# Side-chain choices for a minibinder against a Sphingomonas STAS domain

A lone histidine stands among leucines, alanines and scattered polar residues on a largely helical face of the target, a STAS domain-containing protein from an unclassified Sphingomonas. The binder set against this face is a helical miniprotein of 65 residues. All structures and outcomes here are computed, and none has been checked at the bench.

Target sequence: MNRNRFGVINLSPLSPDLGTDGGYMATEIRTAEAVTIQSVADLHAELSDGLAAGADIVIDASPIRAADLSFVQLVTAARIEAERRGTALTLAQPANAVLTALLDRAGFTAQPDPASAHFWFHGECPR

Starting binder: MSLKEIYVKVLVDTVENFLEKIKVKDIDEDFRKEMLESLKNSIKYVEEYEELLEEVKEYIKILEQ

Each candidate makes a replacement in the binder and is compared with the best design so far, initially the starting sequence.

## 1. Y45E

Y45E is predicted to weaken binding. In the binder's second helix, Y45 rests against target I37, A41 and H44 and hydrogen-bonds to the histidine. The glutamate version cannot be placed reliably on the target, perhaps because a charged side chain offers those residues no broad ring to lie against.

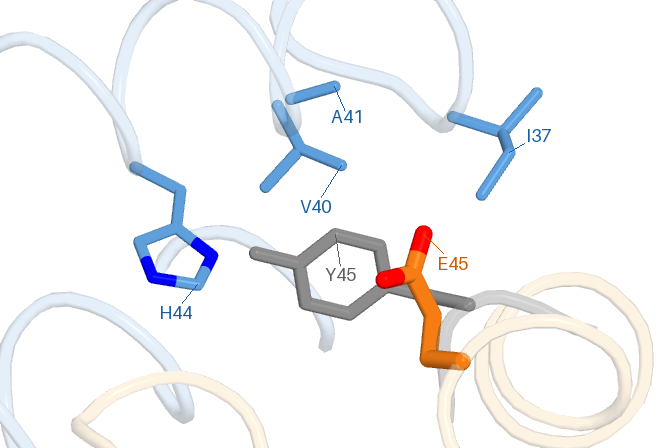
Y45E, laid onto the earlier design's pose, is shown by target I37, V40, A41 and H44, with the old side chain gray, the new one orange and target residues blue. Only one of the repeated predictions is pictured each time, with dashes for its possible hydrogen bonds; the discussion ignores those that don't recur across predictions.

## 2. S38G

With S38G, predicted binding is essentially unchanged. The serine, in the second helix, leans on the target's loop residue D68, while glycine only grazes D68, L69 and S70. The serine's contact apparently contributes little.

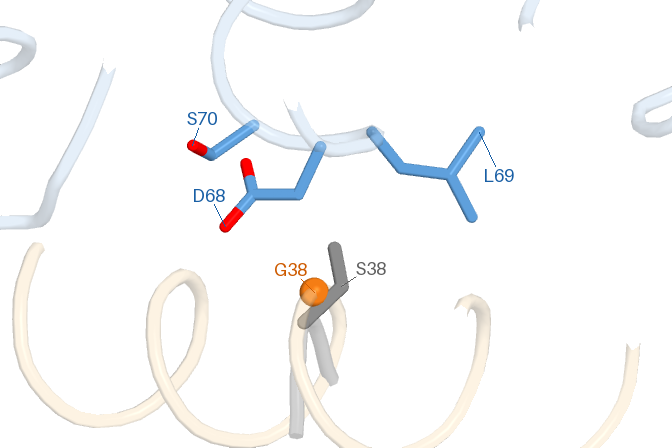
S38G is shown beside target D68, L69 and S70.

## 3. V10L

V10L is expected to hurt binding badly. V10, in the first helix, fits against target Q73, T76 and A77, and with leucine the model finds no dependable arrangement of the complex. Both residues are hydrophobic, so the likely problem is shape: leucine reaches farther where the helices already lie close.

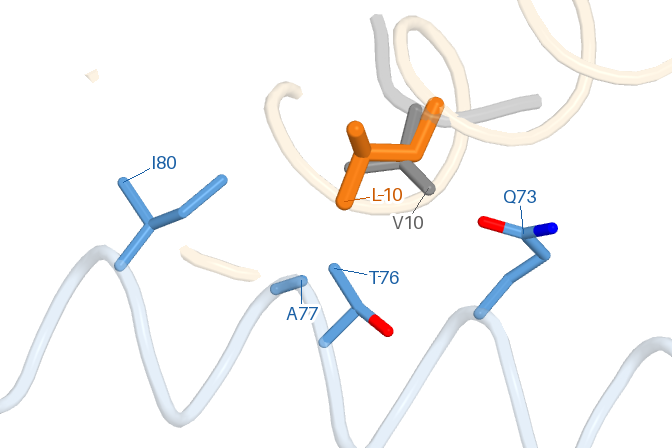
V10L is shown with target Q73, T76, A77 and I80.

## 4. E34D

E34D leaves predicted binding about where it was. E34, in the second helix, forms a salt bridge with target R105, which the shorter aspartate hardly reaches. That charge pair seems dispensable in the starting design.

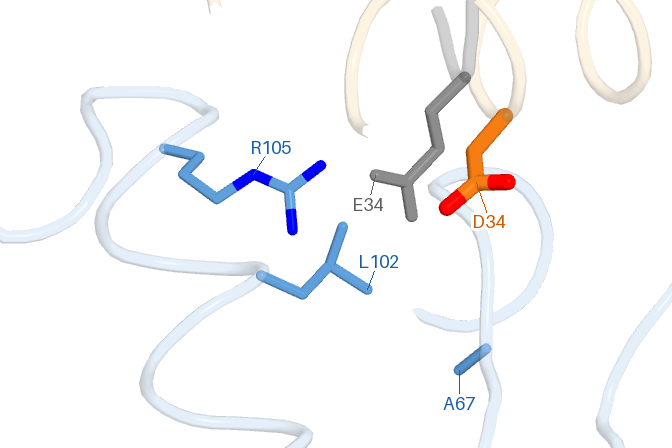
E34D is shown near target A67, L102 and R105.

## 5. F18L

Predicted binding is weaker with F18L. The phenylalanine, in the first helix, lies against target L69 and A106, whereas leucine keeps no consistent contact. A branched side chain may fit here less well than a flat ring.

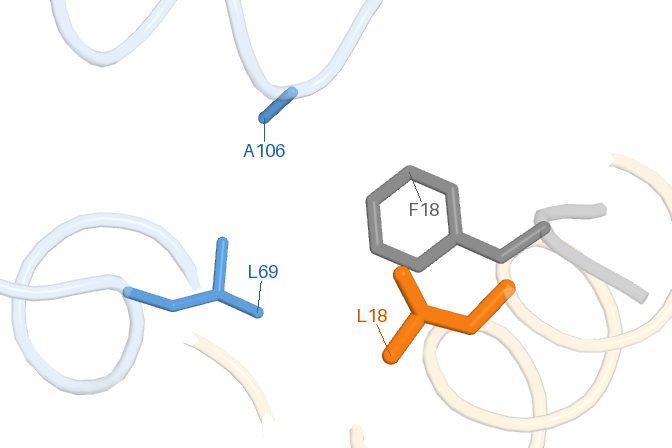
F18L is shown with target L69 and A106.

## 6. K4P

K4P is predicted to weaken binding. K4 rests against target H44, and the proline version has no well-defined placement on the target. Proline lacks lysine's reach and constrains the backbone near the start of the first helix, either of which could be responsible.

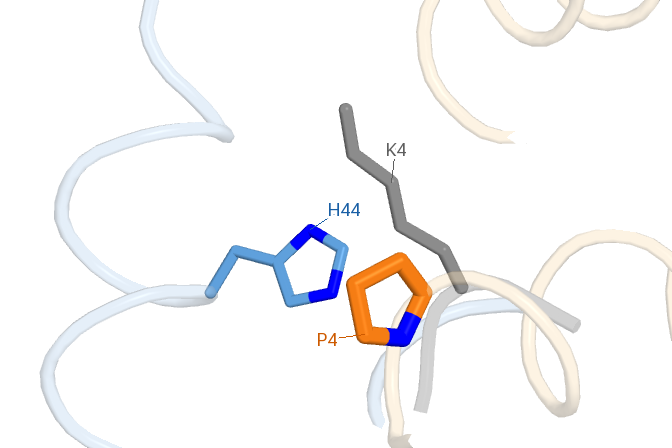
K4P is shown next to target H44.

## 7. E34Q

E34Q makes little difference to predicted binding. The neutral glutamine trades the salt bridge to target R105 for a hydrogen bond to the backbone of target A67, and binder M35 loses touch with target L69. As with aspartate, the starting design tolerates losing the charge pair.

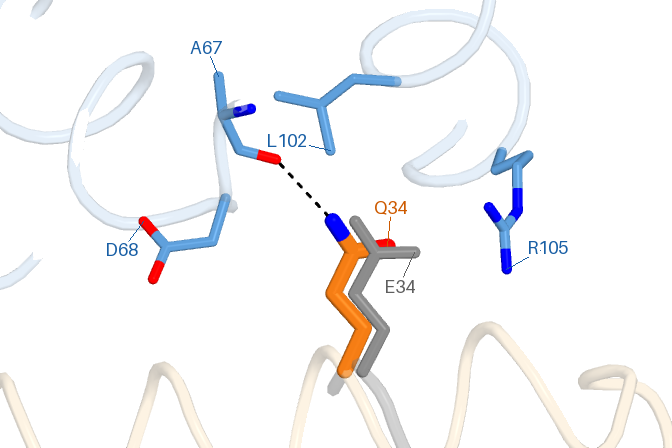
E34Q is shown among target A67, D68, L102 and R105.

## 8. L3K

L3K is expected to hurt binding severely. Near the start of the first helix, L3 nestles among target H44, S48, L51, L74, A77 and A78. Lysine yields no trustworthy model of the complex, plausibly because burying a charge in this mostly nonpolar patch is costly.

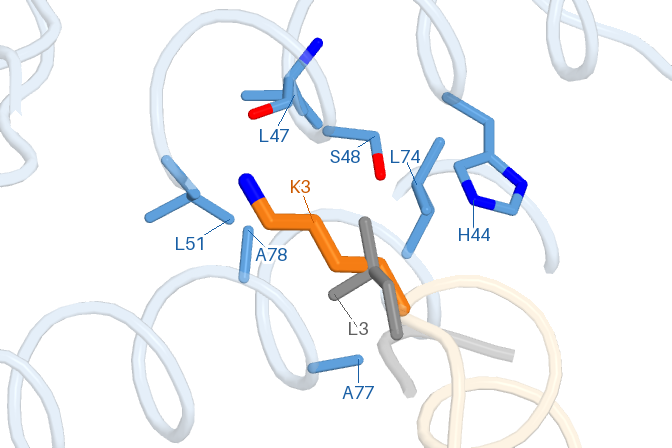
L3K, laid onto the earlier design's pose, is shown with target H44, L47, S48, L51, L74, A77 and A78.

## 9. M35W

Predicted binding holds steady with M35W. Methionine, in the second helix, touches target L69, and tryptophan keeps that contact while extending to A106. There seems to be room for a large ring, but the added contact brings no clear benefit, so methionine stays.

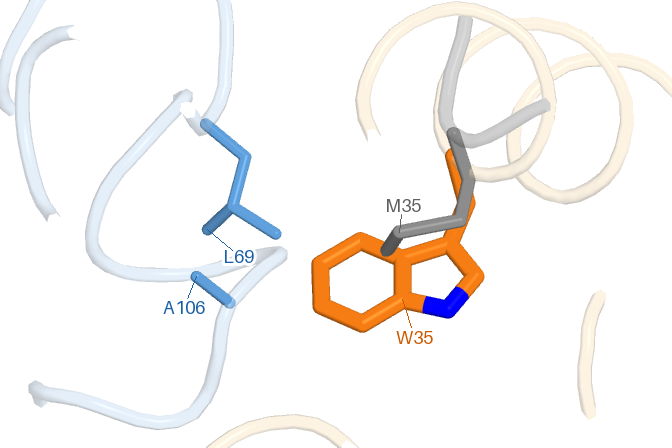
M35W is shown against target L69 and A106.

## 10. L3E

With L3E, predicted binding is much weaker. Leucine's fit around target L51, L74 and A77 again gives way to an uncertain complex. Since both charges fare badly, the patch probably needs a nonpolar partner.

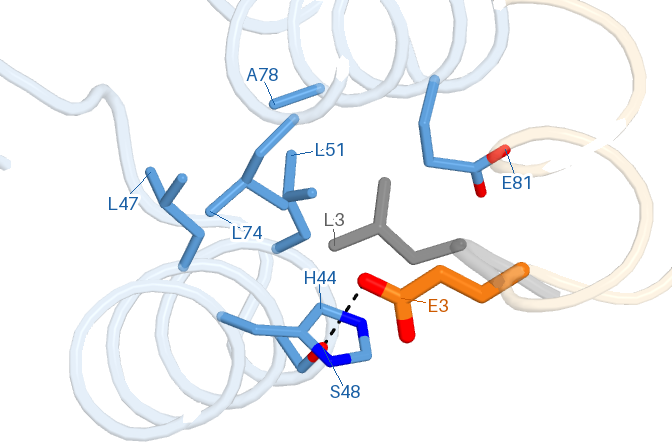
L3E is shown with target H44, L47, S48, L51, L74, A78 and E81.

## 11. K4M

K4M is predicted to strengthen binding and becomes the best design so far. Like lysine, methionine lies against target H44, and it may suit the ring by keeping a long, flexible chain without the charge.

The second helix also shifts its contacts, which may contribute. Binder F31 gains target L69, while binder E34 meets target D68 and hydrogen-bonds to the L69 backbone. Binder S38 leaves D68, and binder Y45 loses both target A41 and its hydrogen bond to H44.

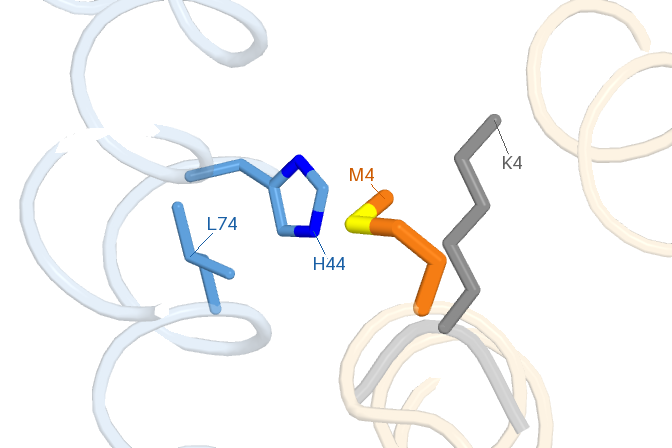
K4M is shown beside target H44 and L74.

## 12. F18H

Predicted binding is stronger with F18H, which is carried forward alongside K4M. In this background F18 no longer has a consistent target contact, and histidine only brushes target R105, so contacts do not explain the gain. Unlike leucine, histidine preserves a flat ring, and its polarity may suit a position now lying off the interface.

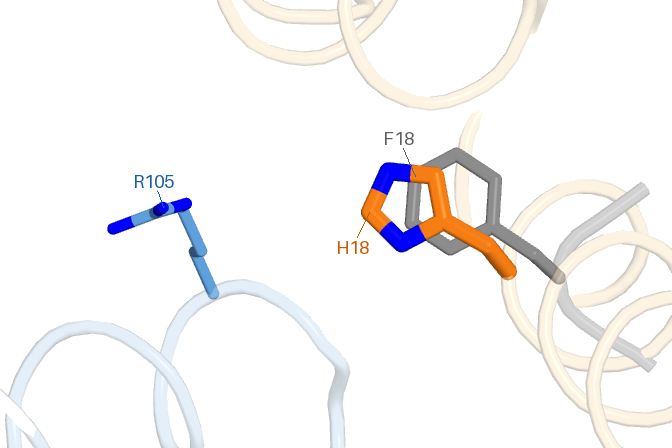
F18H is shown near target R105.

## 13. V10Y

V10Y is predicted to weaken binding sharply. Valine touches target Q73 and T76, while tyrosine retains only T76. Together with the leucine result, this suggests a space too tight for larger side chains.

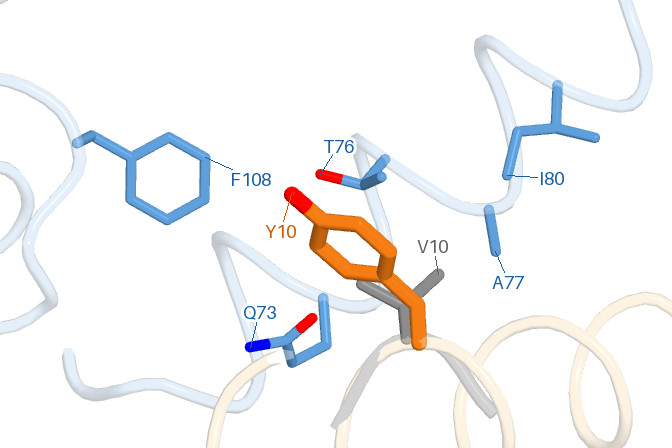
V10Y is shown with target Q73, T76, A77, I80 and F108.

## 14. T14I

With T14I, predicted binding is much stronger, and the replacement joins the best design so far. Threonine, in the first helix, hydrogen-bonds to target Q73. Isoleucine gives that up and settles against target L69, A106 and F108, a hydrophobic cluster that probably favors its larger nonpolar surface.

Elsewhere, the backbone of binder Y7 gains a hydrogen bond to target Q73, and binder L3 draws away from target H44, L74 and A78.

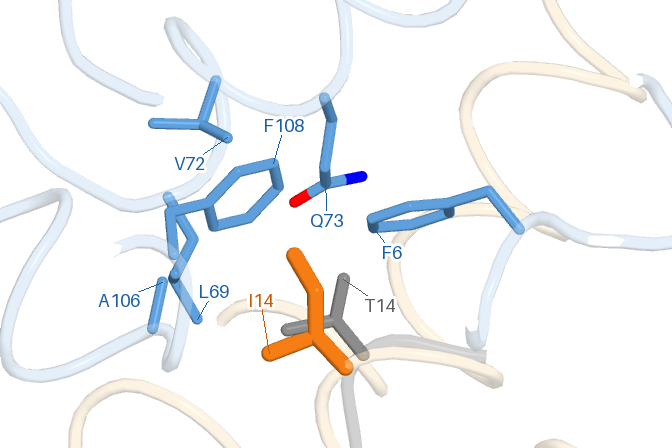
T14I is shown among target F6, L69, V72, Q73, A106 and F108.

## 15. I14A

I14A is expected to hurt binding greatly. Alanine falls short of target L69, A106 and F108 and only skims Q73. Binder Y7 loses its backbone hydrogen bond, and binder E34 sits close to the like-charged target D68. Binder L3 regains target H44 and A78, but this does not compensate. Position 14 appears to need enough bulk to reach the cluster, as well as nonpolar character.

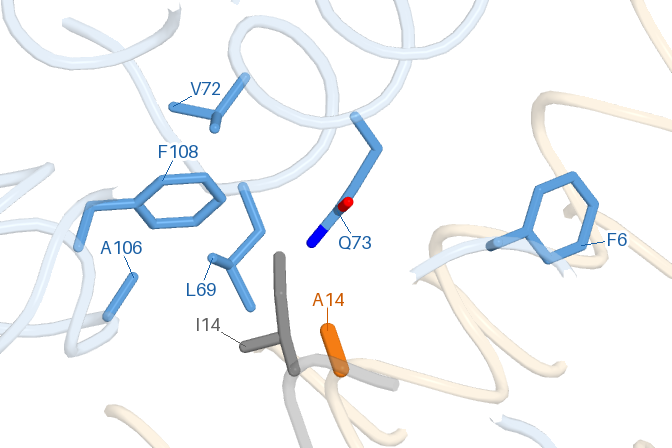
I14A is shown among target F6, L69, V72, Q73, A106 and F108.

## 16. M35R

Predicted binding is far weaker with M35R. Arginine makes fuller contact with target L69 than methionine now does, but binder I14, F31 and E34 lose target A106, L69 and D68, respectively. Binder L3 gains target H44 and S48, and binder V10 gains A77, without offsetting the loss. Tryptophan was tolerated in the starting design, so charge beside a hydrophobic patch is a likelier cause than size.

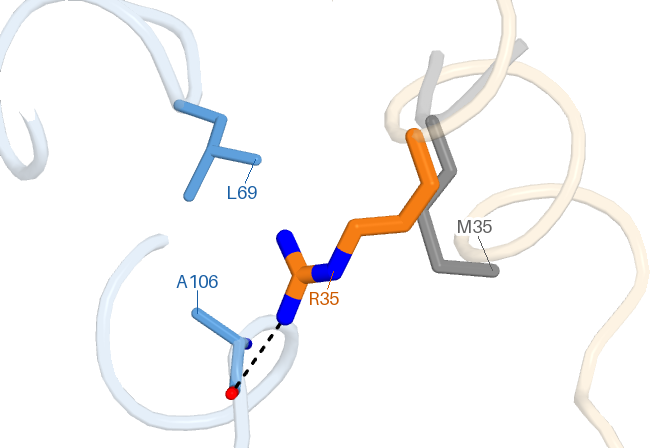
M35R is shown with target L69 and A106.

## 17. E34N

E34N is predicted to weaken binding substantially. By now E34 touches target D68 and L69, hydrogen-bonds to the L69 backbone and pairs with R105. Asparagine keeps the L69 interactions but loses D68 and the salt bridge, even as binder D28 picks up R105, F31 gains target A106 and L3 regains target H44.

Aspartate and glutamine were tolerated when E34 did less. Its wider role may make it harder to replace, or losing length and charge together may be too much.

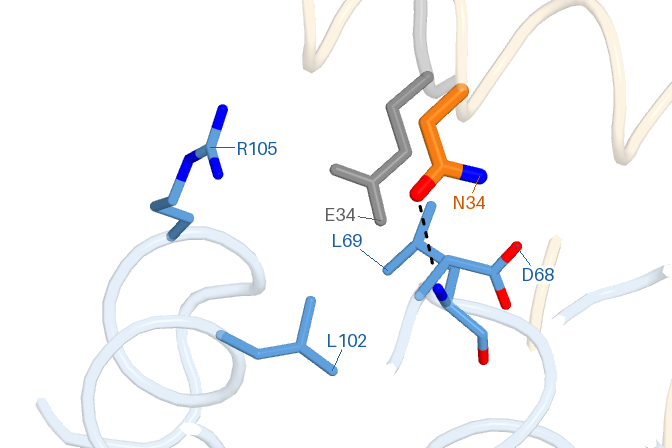
E34N is shown with target D68, L69, L102 and R105.

## The resulting design

The best design overall is K4M + T14I + F18H. Its predicted binding is much stronger than that of the starting design, and its interface is modelled with confidence.

Final binder: MSLMEIYVKVLVDIVENHLEKIKVKDIDEDFRKEMLESLKNSIKYVEEYEELLEEVKEYIKILEQ

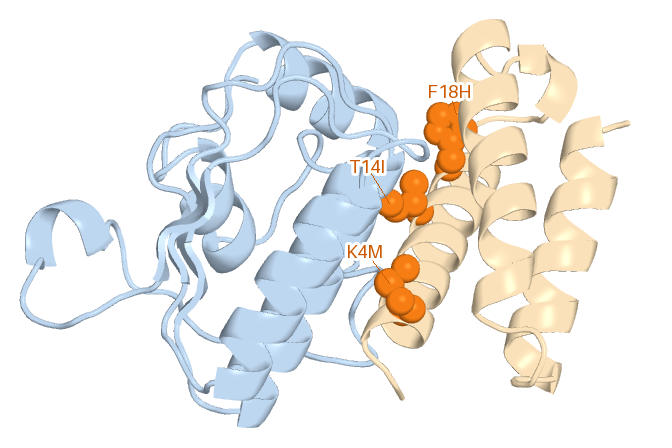
The whole final complex is shown with the target pale blue, the binder pale orange and the side chains that differ from the start as orange spheres.

## What this target wants from a binder

The predictions favor a nonpolar stripe along the binder's first helix, with each side chain sized to its place. That means leucine at position 3 against target L51 and A77, methionine at 4 against H44, compact valine at 10 against Q73 and T76, and isoleucine at 14 against L69, A106 and F108. Binder I6, Y7 and L11 complete this face, though no candidate replaces them. Histidine is favored at 18 despite making little contact.

In the second helix, the predictions favor glutamate at 34, spanning target D68, L69 and R105, and an uncharged, hydrophobic residue at 35. Binder F31, also never varied, lies against target L69 and R105. Tyrosine at 45 is preferred to glutamate in the starting design, although it is not among the final contacts, and position 38 tolerates glycine there.

The choices predicted to weaken binding are either charge at 3, proline at 4, larger side chains at 10, a small or polar residue at 14, leucine at 18, asparagine at 34, arginine at 35 and glutamate at 45.